The surface this binder covers runs across several helices, a patch of beta strand and an arginine-rich loop. It belongs to a PadR family transcriptional regulator from Actinomycetes, and the design facing it is a 90-residue minibinder.

The target sequence: MSTPLRRTPTLMSVLHVLTQSPEPLWGLAIIKKTGYPSGTIYPLLDRLENADLLTSEWEADNDRPGARRRLYRLSPTGETWAHEQLATQRQPAFRTTSQVATA

The starting binder: EEPLEGYERIETKRGKYIFAMEFDDDTGKYEFWFGFEDKNGESYSFSFSAEFSEKEAKAFFKAAKEIFLKAKNKKEAKKKFEELVKKFKQ

Folding the sequences together gives this model.
Amino acid sequence: MSTPLRRTPTLMSVLHVLTQSPEPLWGLAIIKKTGYPSGTIYPLLDRLENADLLTSEWEADNDRPGARRRLYRLSPTGETWAHEQLATQRQPAFRTTSQVATA
Amino acid sequence: EEPLEGYERIETKRGKYIFAMEFDDDTGKYEFWFGFEDKNGESYSFSFSAEFSEKEAKAFFKAAKEIFLKAKNKKEAKKKFEELVKKFKQ
């Protein structure tokens, strides 16, 4: 899927979660932290990985009950890109600086 | 030597499949998700959550994947998936 990644609320939430996390996250953790359902999250993670903005690897030492988790983190390119996306979201458009609206 | 994992991505001529199975430490349940998206962007998916043993979860995951891979359309996938869920919920 080569369709561009649009700045949707889902994407922004996922980027926020990944940039704030000190460690790689698995799909269910991202689902819980963002509050978006699996049917939204897993396809988005796949698209981000296909765009080289995420990387993933299997959880090491699979001693935990259940199957091994697929752990996701932003790639170096993805980190830069994510911060650019989030910076735009957190600040009002520059042309509206005469009436400041901040979150 | 591919490990038996709770995540799988398969691309075929028909489209892309994404399958997930993860144990939720907070609830003690396995969470399953099975999705398919065709070449036209049309998609369907099913989710399921249950208090399974590890062996039951792996068996369910394997069986549900086979249903998705063999199903020709959403109606067939849904019917077979619901039958599988009923069998495992007993």
């Amino acid at each position: 899927m080569s369709t561009p990644l649009r700045r949707t609320p889902t994407l922004m939430s996922v980027l926020h979660v990944l940039t704030q996390s000190p460690e790689p996250l698995w799909g269910l953790a991202i689902i819980k932290k963002t509050g978006y359902p699996s049917g939204t999250i897993y396809p988005l993670l796949d698209r981000l990985e296909n765009a080289d903005l995420l990387t993933s690897e299997w959880e090491a030492d699979n001693d935990r009950p259940g199957a091994r988790r697929r752990l996701y983190r932003l790639s170096p390119t993805g980190e830069t890109w994510a911060h650019e996306q989030l910076a735009t979201q957190r600040q009002p458009a520059f042309r509206t600086t005469s009436q400041v609206a901040t979150a | 030597e591919e490990p038996l994992e709770g995540y799988e991505r398969i691309e075929t001529k028909r489209g892309k499949y994404i399958f997930a199975m993860e144990f939720d430490d907070d609830t003690g349940k396995y969470e399953f998700w099975f999705g398919f998206e065709d070449k036209n962007g049309e998609s369907y998916s099913f989710s399921f959550s249950a208090e399974f043993s590890e062996k039951e979860a792996k068996a369910f995951f394997k069986a549900a994947k086979e249903i998705f891979l063999k199903a020709k359309n959403k109606k067939e996938a849904k019917k077979k998936f619901e039958e599988l869920v009923k069998k495992f919920k007993q």

All structures and binding effects here are computed, not measured. Each variant makes one or two swaps in the template, the best design so far. Swapped residues always belong to the binder.

What do Asp25Trp and Asp26Gln do? These loop aspartates form salt bridges with the target's Arg69 and Lys32, respectively. The variant is a poorer predicted binder. Gln26 still hydrogen-bonds to Lys32, but Trp25 finds no stable contact, so leaving Arg69 without an acidic partner may be part of the cost.

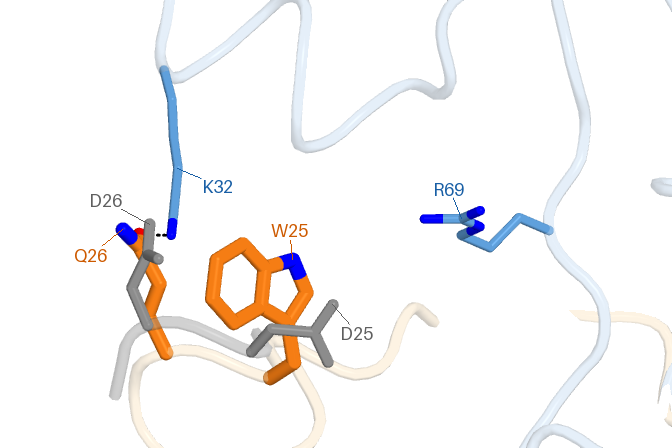
Asp25Trp and Asp26Gln, with old side chains in gray, new ones in orange and the target's Lys32 and Arg69 in blue. Only one of the repeated predictions is pictured each time, with dashes for its possible hydrogen bonds; some don't hold up in repeat predictions, and the text doesn't count them.

How about two charge reversals, Lys16Glu and Glu22Arg? On the binder's second strand, Lys16 pairs with the target's Asp46, while Glu22 hydrogen-bonds to its Tyr42 and the backbone of Gly27 and Leu28. The combination is predicted to be severely damaging, and the binder can no longer be placed reliably. Plausibly, Glu16 repels Asp46, and arginine cannot replace glutamate as a hydrogen-bond acceptor.

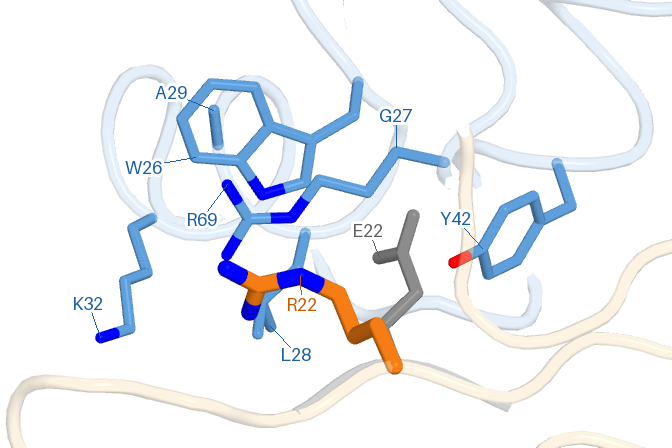
Glu22Arg, overlaid on the template's pose, near the target's Gly27, Leu28 and Tyr42.

What happens with Tyr7Met and Asp24Leu? Tyr7, on the first strand, nestles among the target's Tyr42, Trp58 and Arg70; Asp24, on the second, touches its Leu28 and pairs with Lys32. This variant is predicted to bind far more weakly. Its position on the target is uncertain, but losing the aromatic packing, the salt bridge or both could be responsible.

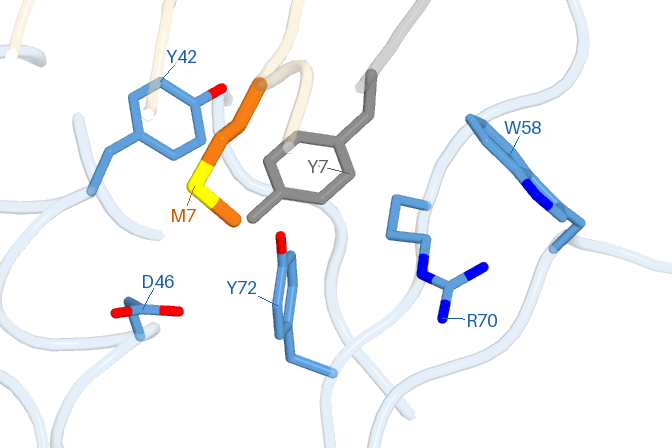
Tyr7Met beside the target's Tyr42, Trp58 and Arg70.

How do Asp24Glu and Glu31Asn fare? Asp24 and the third strand's Glu31 both rest against the target's Leu28, with Asp24 also bridging to Lys32. The swaps are predicted to be damaging. Glu24 keeps both partners, whereas the shorter Asn31 only grazes Leu28. Lost packing is a possible cause, though the longer acid at 24 may also fit less well.

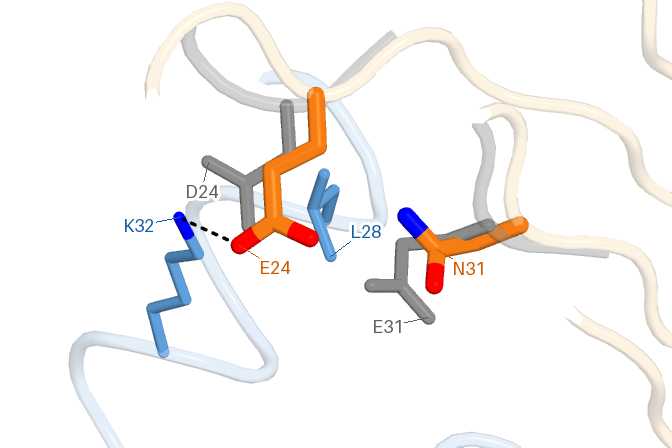
Asp24Glu and Glu31Asn with the target's Leu28 and Lys32.

What comes of Phe23Tyr with Asp26Gln? Phe23, on the second strand, only brushes the target's Leu28, Pro65, Gly66 and Arg69, while Asp26 pairs with Lys32. Predicted binding is essentially unchanged, and the template stays. Tyr23 settles against Pro65 and Gly66, and Gln26 hydrogen-bonds to Lys32. Either both changes matter little, or the added packing offsets the lost charge pair.

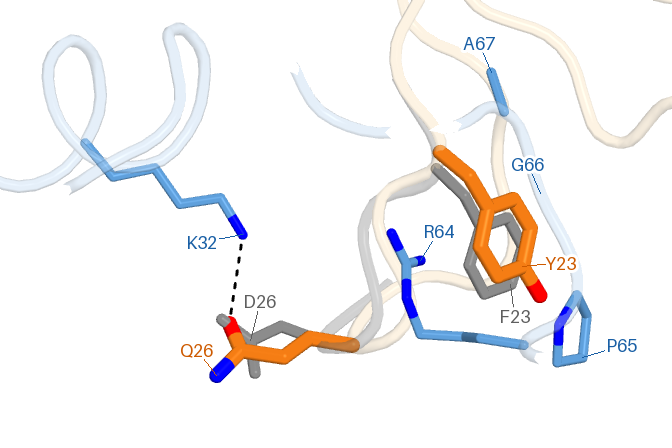
Phe23Tyr and Asp26Gln near the target's Lys32, Pro65 and Gly66.

And Asp25Tyr with Glu37Gly? Asp25 pairs with the target's Arg69, while Glu37, on the third strand, just reaches its Met1. The result is a poorer predicted binder. Neither new residue holds a contact. An aromatic at 25 again deprives Arg69 of its partner, a likely cost, although glycine could also loosen the strand.

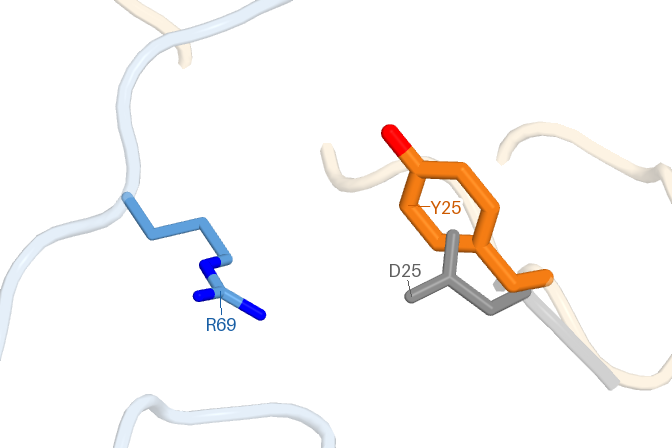
Asp25Tyr and the target's Arg69.

What does Pro3Lys do on its own? Pro3, in the binder's N-terminal loop, leans on the target's Arg68. The swap is predicted to be advantageous, and this variant becomes the template. Lys3 retains that contact and hydrogen-bonds to the target's Asn62 and the backbone of Arg64 and Gly66, although the binder's Tyr7 slips off Tyr42. A flexible side chain tipped with a hydrogen-bond donor probably fits this loop better than rigid proline does.

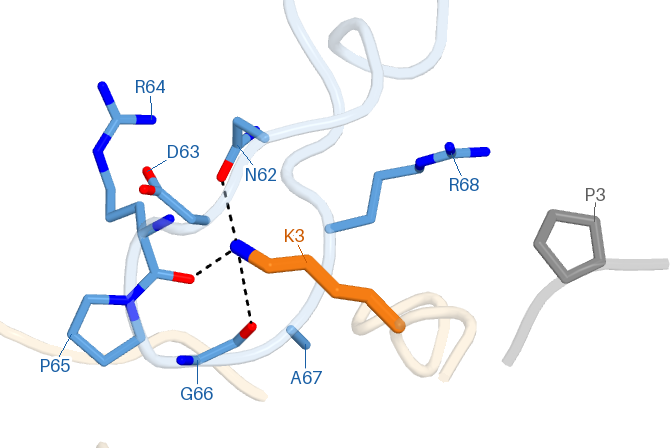
Pro3Lys, with the earlier binder overlaid on the new pose, beside the target's loop from Asn62 to Arg68.

How does the template respond to Arg9Lys and Tyr30Leu? Arg9, on the first strand, bridges to the target's Asp46 and Glu49; Tyr30, on the third, lies against its Gly66. The pair is predicted to be tolerated but is not adopted. Lys9 keeps both bridges, Leu30 loses contact, and the binder's Ile18 gains packing against the target's Tyr42. Positive charge seems to be what counts at 9.

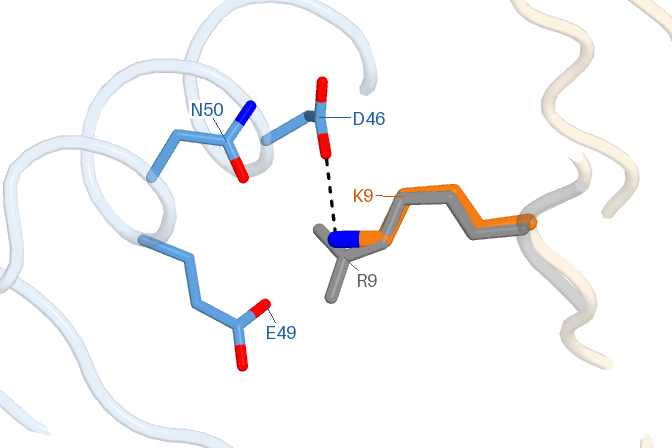
Arg9Lys facing the target's Asp46, Glu49 and Asn50.

What if Lys3Val and Glu5Leu make the N-terminal loop more hydrophobic? Lys3 hydrogen-bonds to the target's loop, and Glu5 touches its Trp58. Predicted binding holds level, so the template stays. Val3 gives up the hydrogen bonds but touches the target's Arg68, Leu5 meets Trp58 and Arg68, and the binder's Leu4 reaches Ala67. Nonpolar packing may compensate for the polar contacts lost.

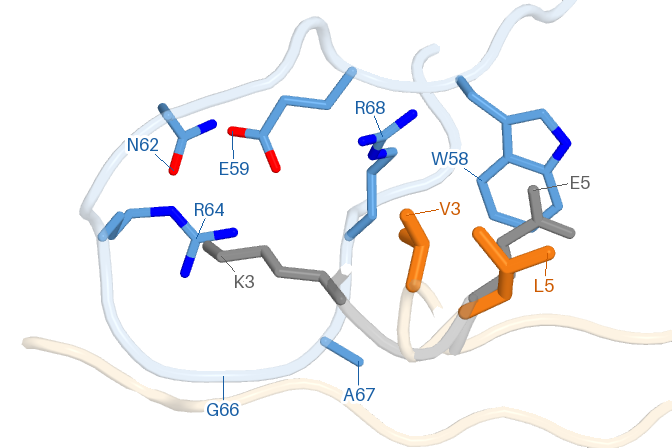
Lys3Val and Glu5Leu near the target's Trp58, Asn62 and Arg68.

What is the effect of Glu2Gln? Glu2 sits near the binder's tip with no lasting target contact. The swap is predicted to be neutral and is set aside. Gln2 skims the target's Arg68, while the binder's Gly6 loses its backbone hydrogen bond to that residue, suggesting that this bond alone is not decisive.

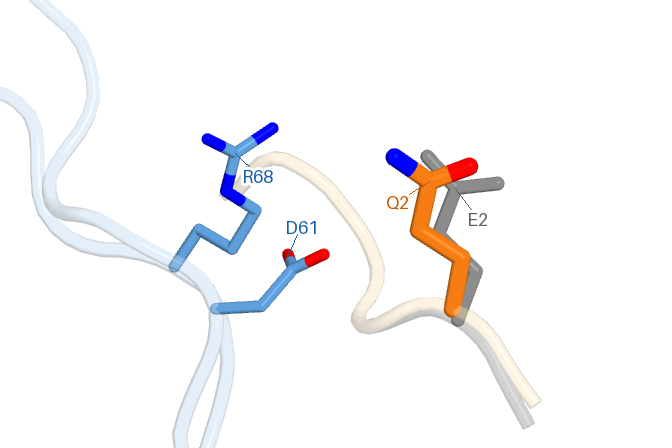
Glu2Gln with the target's Asp61 and Arg68.

Where do Leu4Trp and Arg9Tyr lead? Leu4 makes a backbone hydrogen bond with the target's Arg68, and Arg9 pairs with Asp46 and Glu49. This is a much poorer predicted binder. Trp4 keeps the backbone bond and touches the target's Ala67, but Tyr9 merely rests against Asp46. The binder's Lys3 and Gly6 also lose hydrogen bonds to Asn62 and Arg68, respectively. The missing charge and a disturbed loop could both contribute.

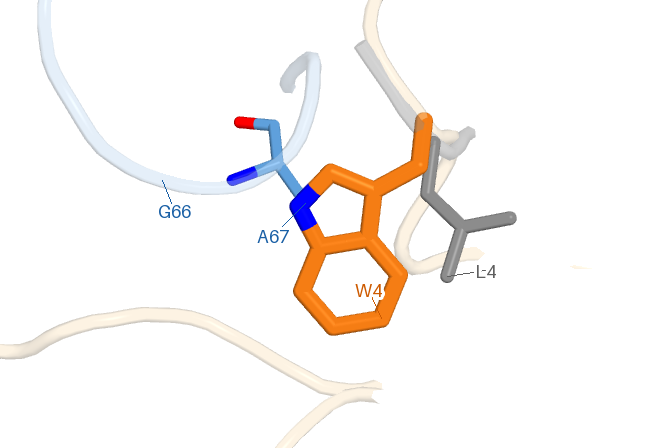
Leu4Trp beside the target's Gly66 and Ala67.

What about Ala20Glu and Asp26Asn? Ala20, on the second strand, sits against the target's Tyr42, while Asp26 pairs with Lys32. The variant is predicted to bind much more weakly, and no dependable arrangement of the complex emerges. Since an amide at 26 is tolerated in the Phe23Tyr variant, suspicion falls on Glu20, which would crowd a charge against an aromatic ring.

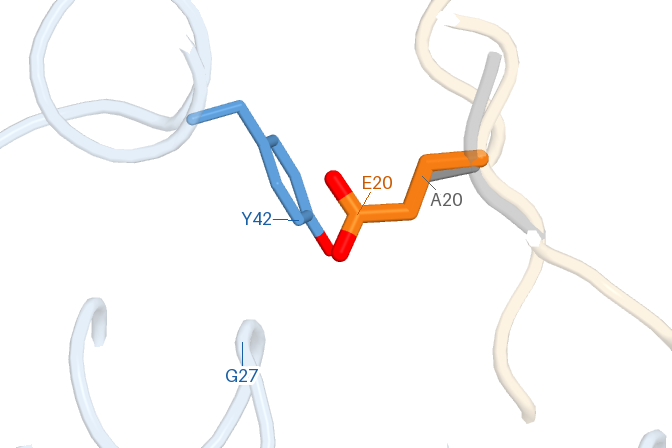
Ala20Glu, overlaid on the template's pose, near the target's Gly27 and Tyr42.

How do Lys3Tyr and Asp24Ser compare? Lys3 engages the target's loop around Asn62, and Asp24 contacts its Leu28 and Lys32. Together the swaps are predicted to be highly damaging. Tyr3 has no steady partner, Ser24 offers Lys32 only a hydrogen bond, and the binder's Gly6 loses its bond to Arg68. Weakening two separate patches at once may explain the size of the drop.

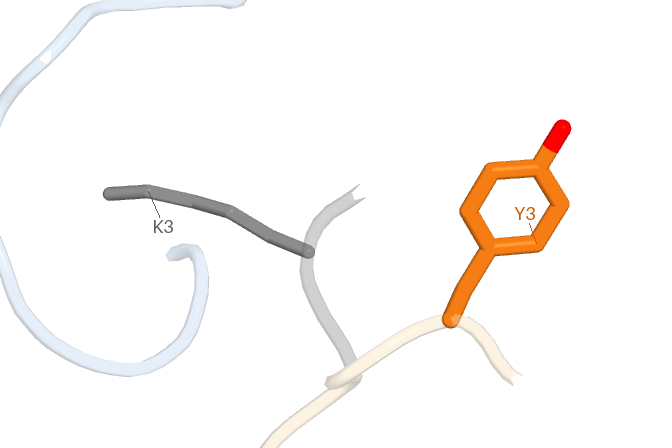
Lys3Tyr, with the earlier binder overlaid on the new pose and no target residue close enough to draw.

What follows from Glu5Lys and Trp33Phe? Glu5 touches the target's Trp58, and Trp33, on the third strand, covers its helical residues Ser38, Gly39, Tyr42 and Pro43. The variant is a better predicted binder and becomes the template. Lys5 stays on Trp58, Phe33 keeps all but Pro43, and the binder's Ile18 gains contact with Tyr42. The smaller ring may allow closer seating, but the contacts do not clearly explain the gain: Lys5 approaches the target's like-charged Arg68, and Arg9 loses its bridge to Glu49.

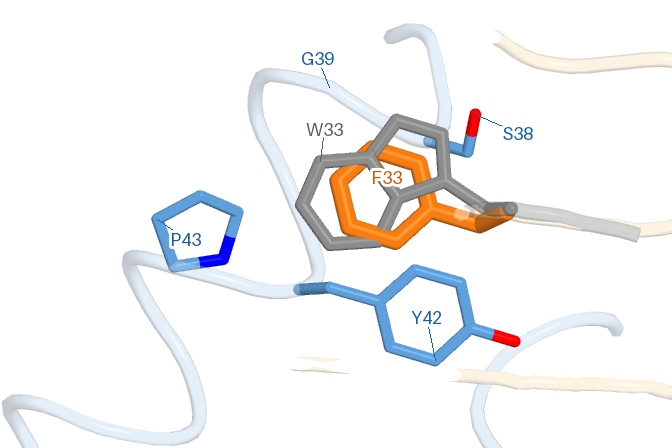
Trp33Phe against the target's Ser38, Gly39, Tyr42 and Pro43.

What do Glu22Asp and Gly35Tyr change? Glu22 hydrogen-bonds to the target's Gly27, Leu28 and Tyr42, while Gly35, on the third strand, has no stable contact. This variant is predicted to bind more tightly, and both swaps join the template. Asp22 hydrogen-bonds to the target's Trp26, touches Leu28 and forms salt bridges with Arg64 and Arg69, while Tyr35 covers Pro43. The binder's Phe23 gains a backbone hydrogen bond to Arg69, and Lys5 no longer crowds Arg68. New charge pairs and new packing may both help; neither swap is tested alone.

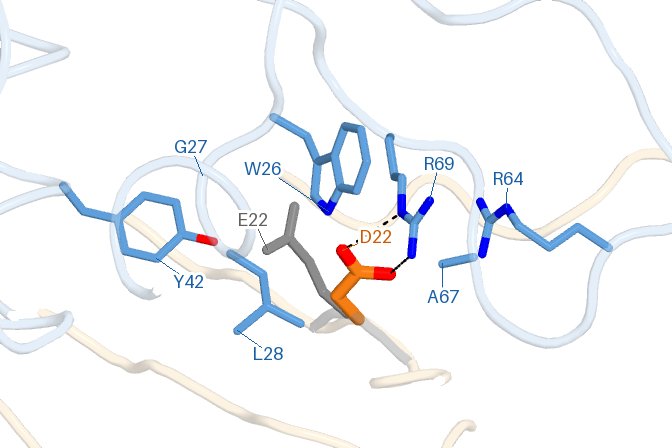
Glu22Asp among the target's Trp26, Leu28, Arg64 and Arg69.

How do Asp25Asn and Tyr30Arg play out? Asp25 pairs with the target's Arg69, and Tyr30 touches its Gly66. The swaps are predicted to be tolerated, with no gain to carry forward. Asn25 loses its partner and Arg30 scarcely reaches Gly66. Perhaps the bridge is dispensable now that Asp22 also pairs with Arg69, or asparagine simply suits this loop better than an aromatic does.

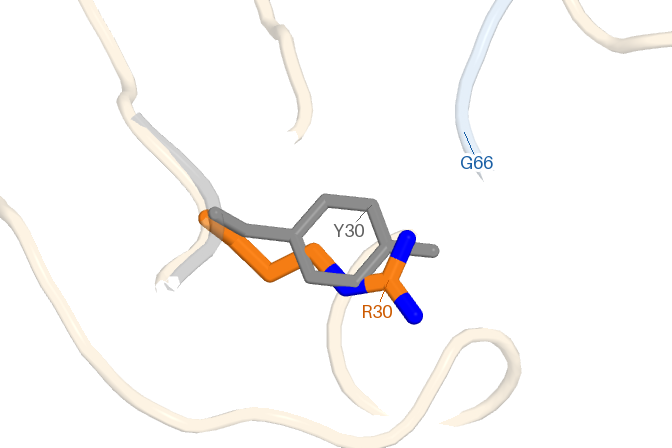
Tyr30Arg near the target's Gly66.

The best design overall carries Pro3Lys, Glu5Lys, Glu22Asp, Trp33Phe and Gly35Tyr. It is a far better predicted binder than the start, with a confidently modelled interface.

Its sequence: EEKLKGYERIETKRGKYIFAMDFDDDTGKYEFFFYFEDKNGESYSFSFSAEFSEKEAKAFFKAAKEIFLKAKNKKEAKKKFEELVKKFKQ

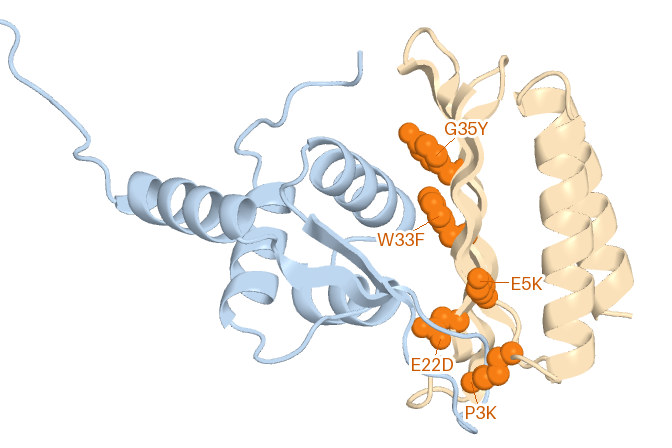
The final complex, with the target in pale blue, the binder in pale orange and the changed side chains as orange spheres.

So what does this target want? The predictions favor an uncharged core around its Tyr42: an aromatic at binder position 7, isoleucine at 18 and a small residue at 20, with Phe33 and Tyr35 covering the same helix. Around that core they favor complementary charges, with basic residues at 9 and 16 facing the target's Asp46, Asp22 facing Arg64 and Arg69, and Asp24 facing Lys32. The target's loop is well served by Lys3 and backbone hydrogen bonds, though Val3 with Leu5 does about as well. Binder positions 2 and 30 appear forgiving.

Because most swaps come in pairs, the warnings apply mainly to combinations. The predictions disfavor variants that reverse the charges at 16 and 22, remove the charge at 9 or 24, lose the ring at 7, put an aromatic at 25, or press an acid against the target's Tyr42 from position 20.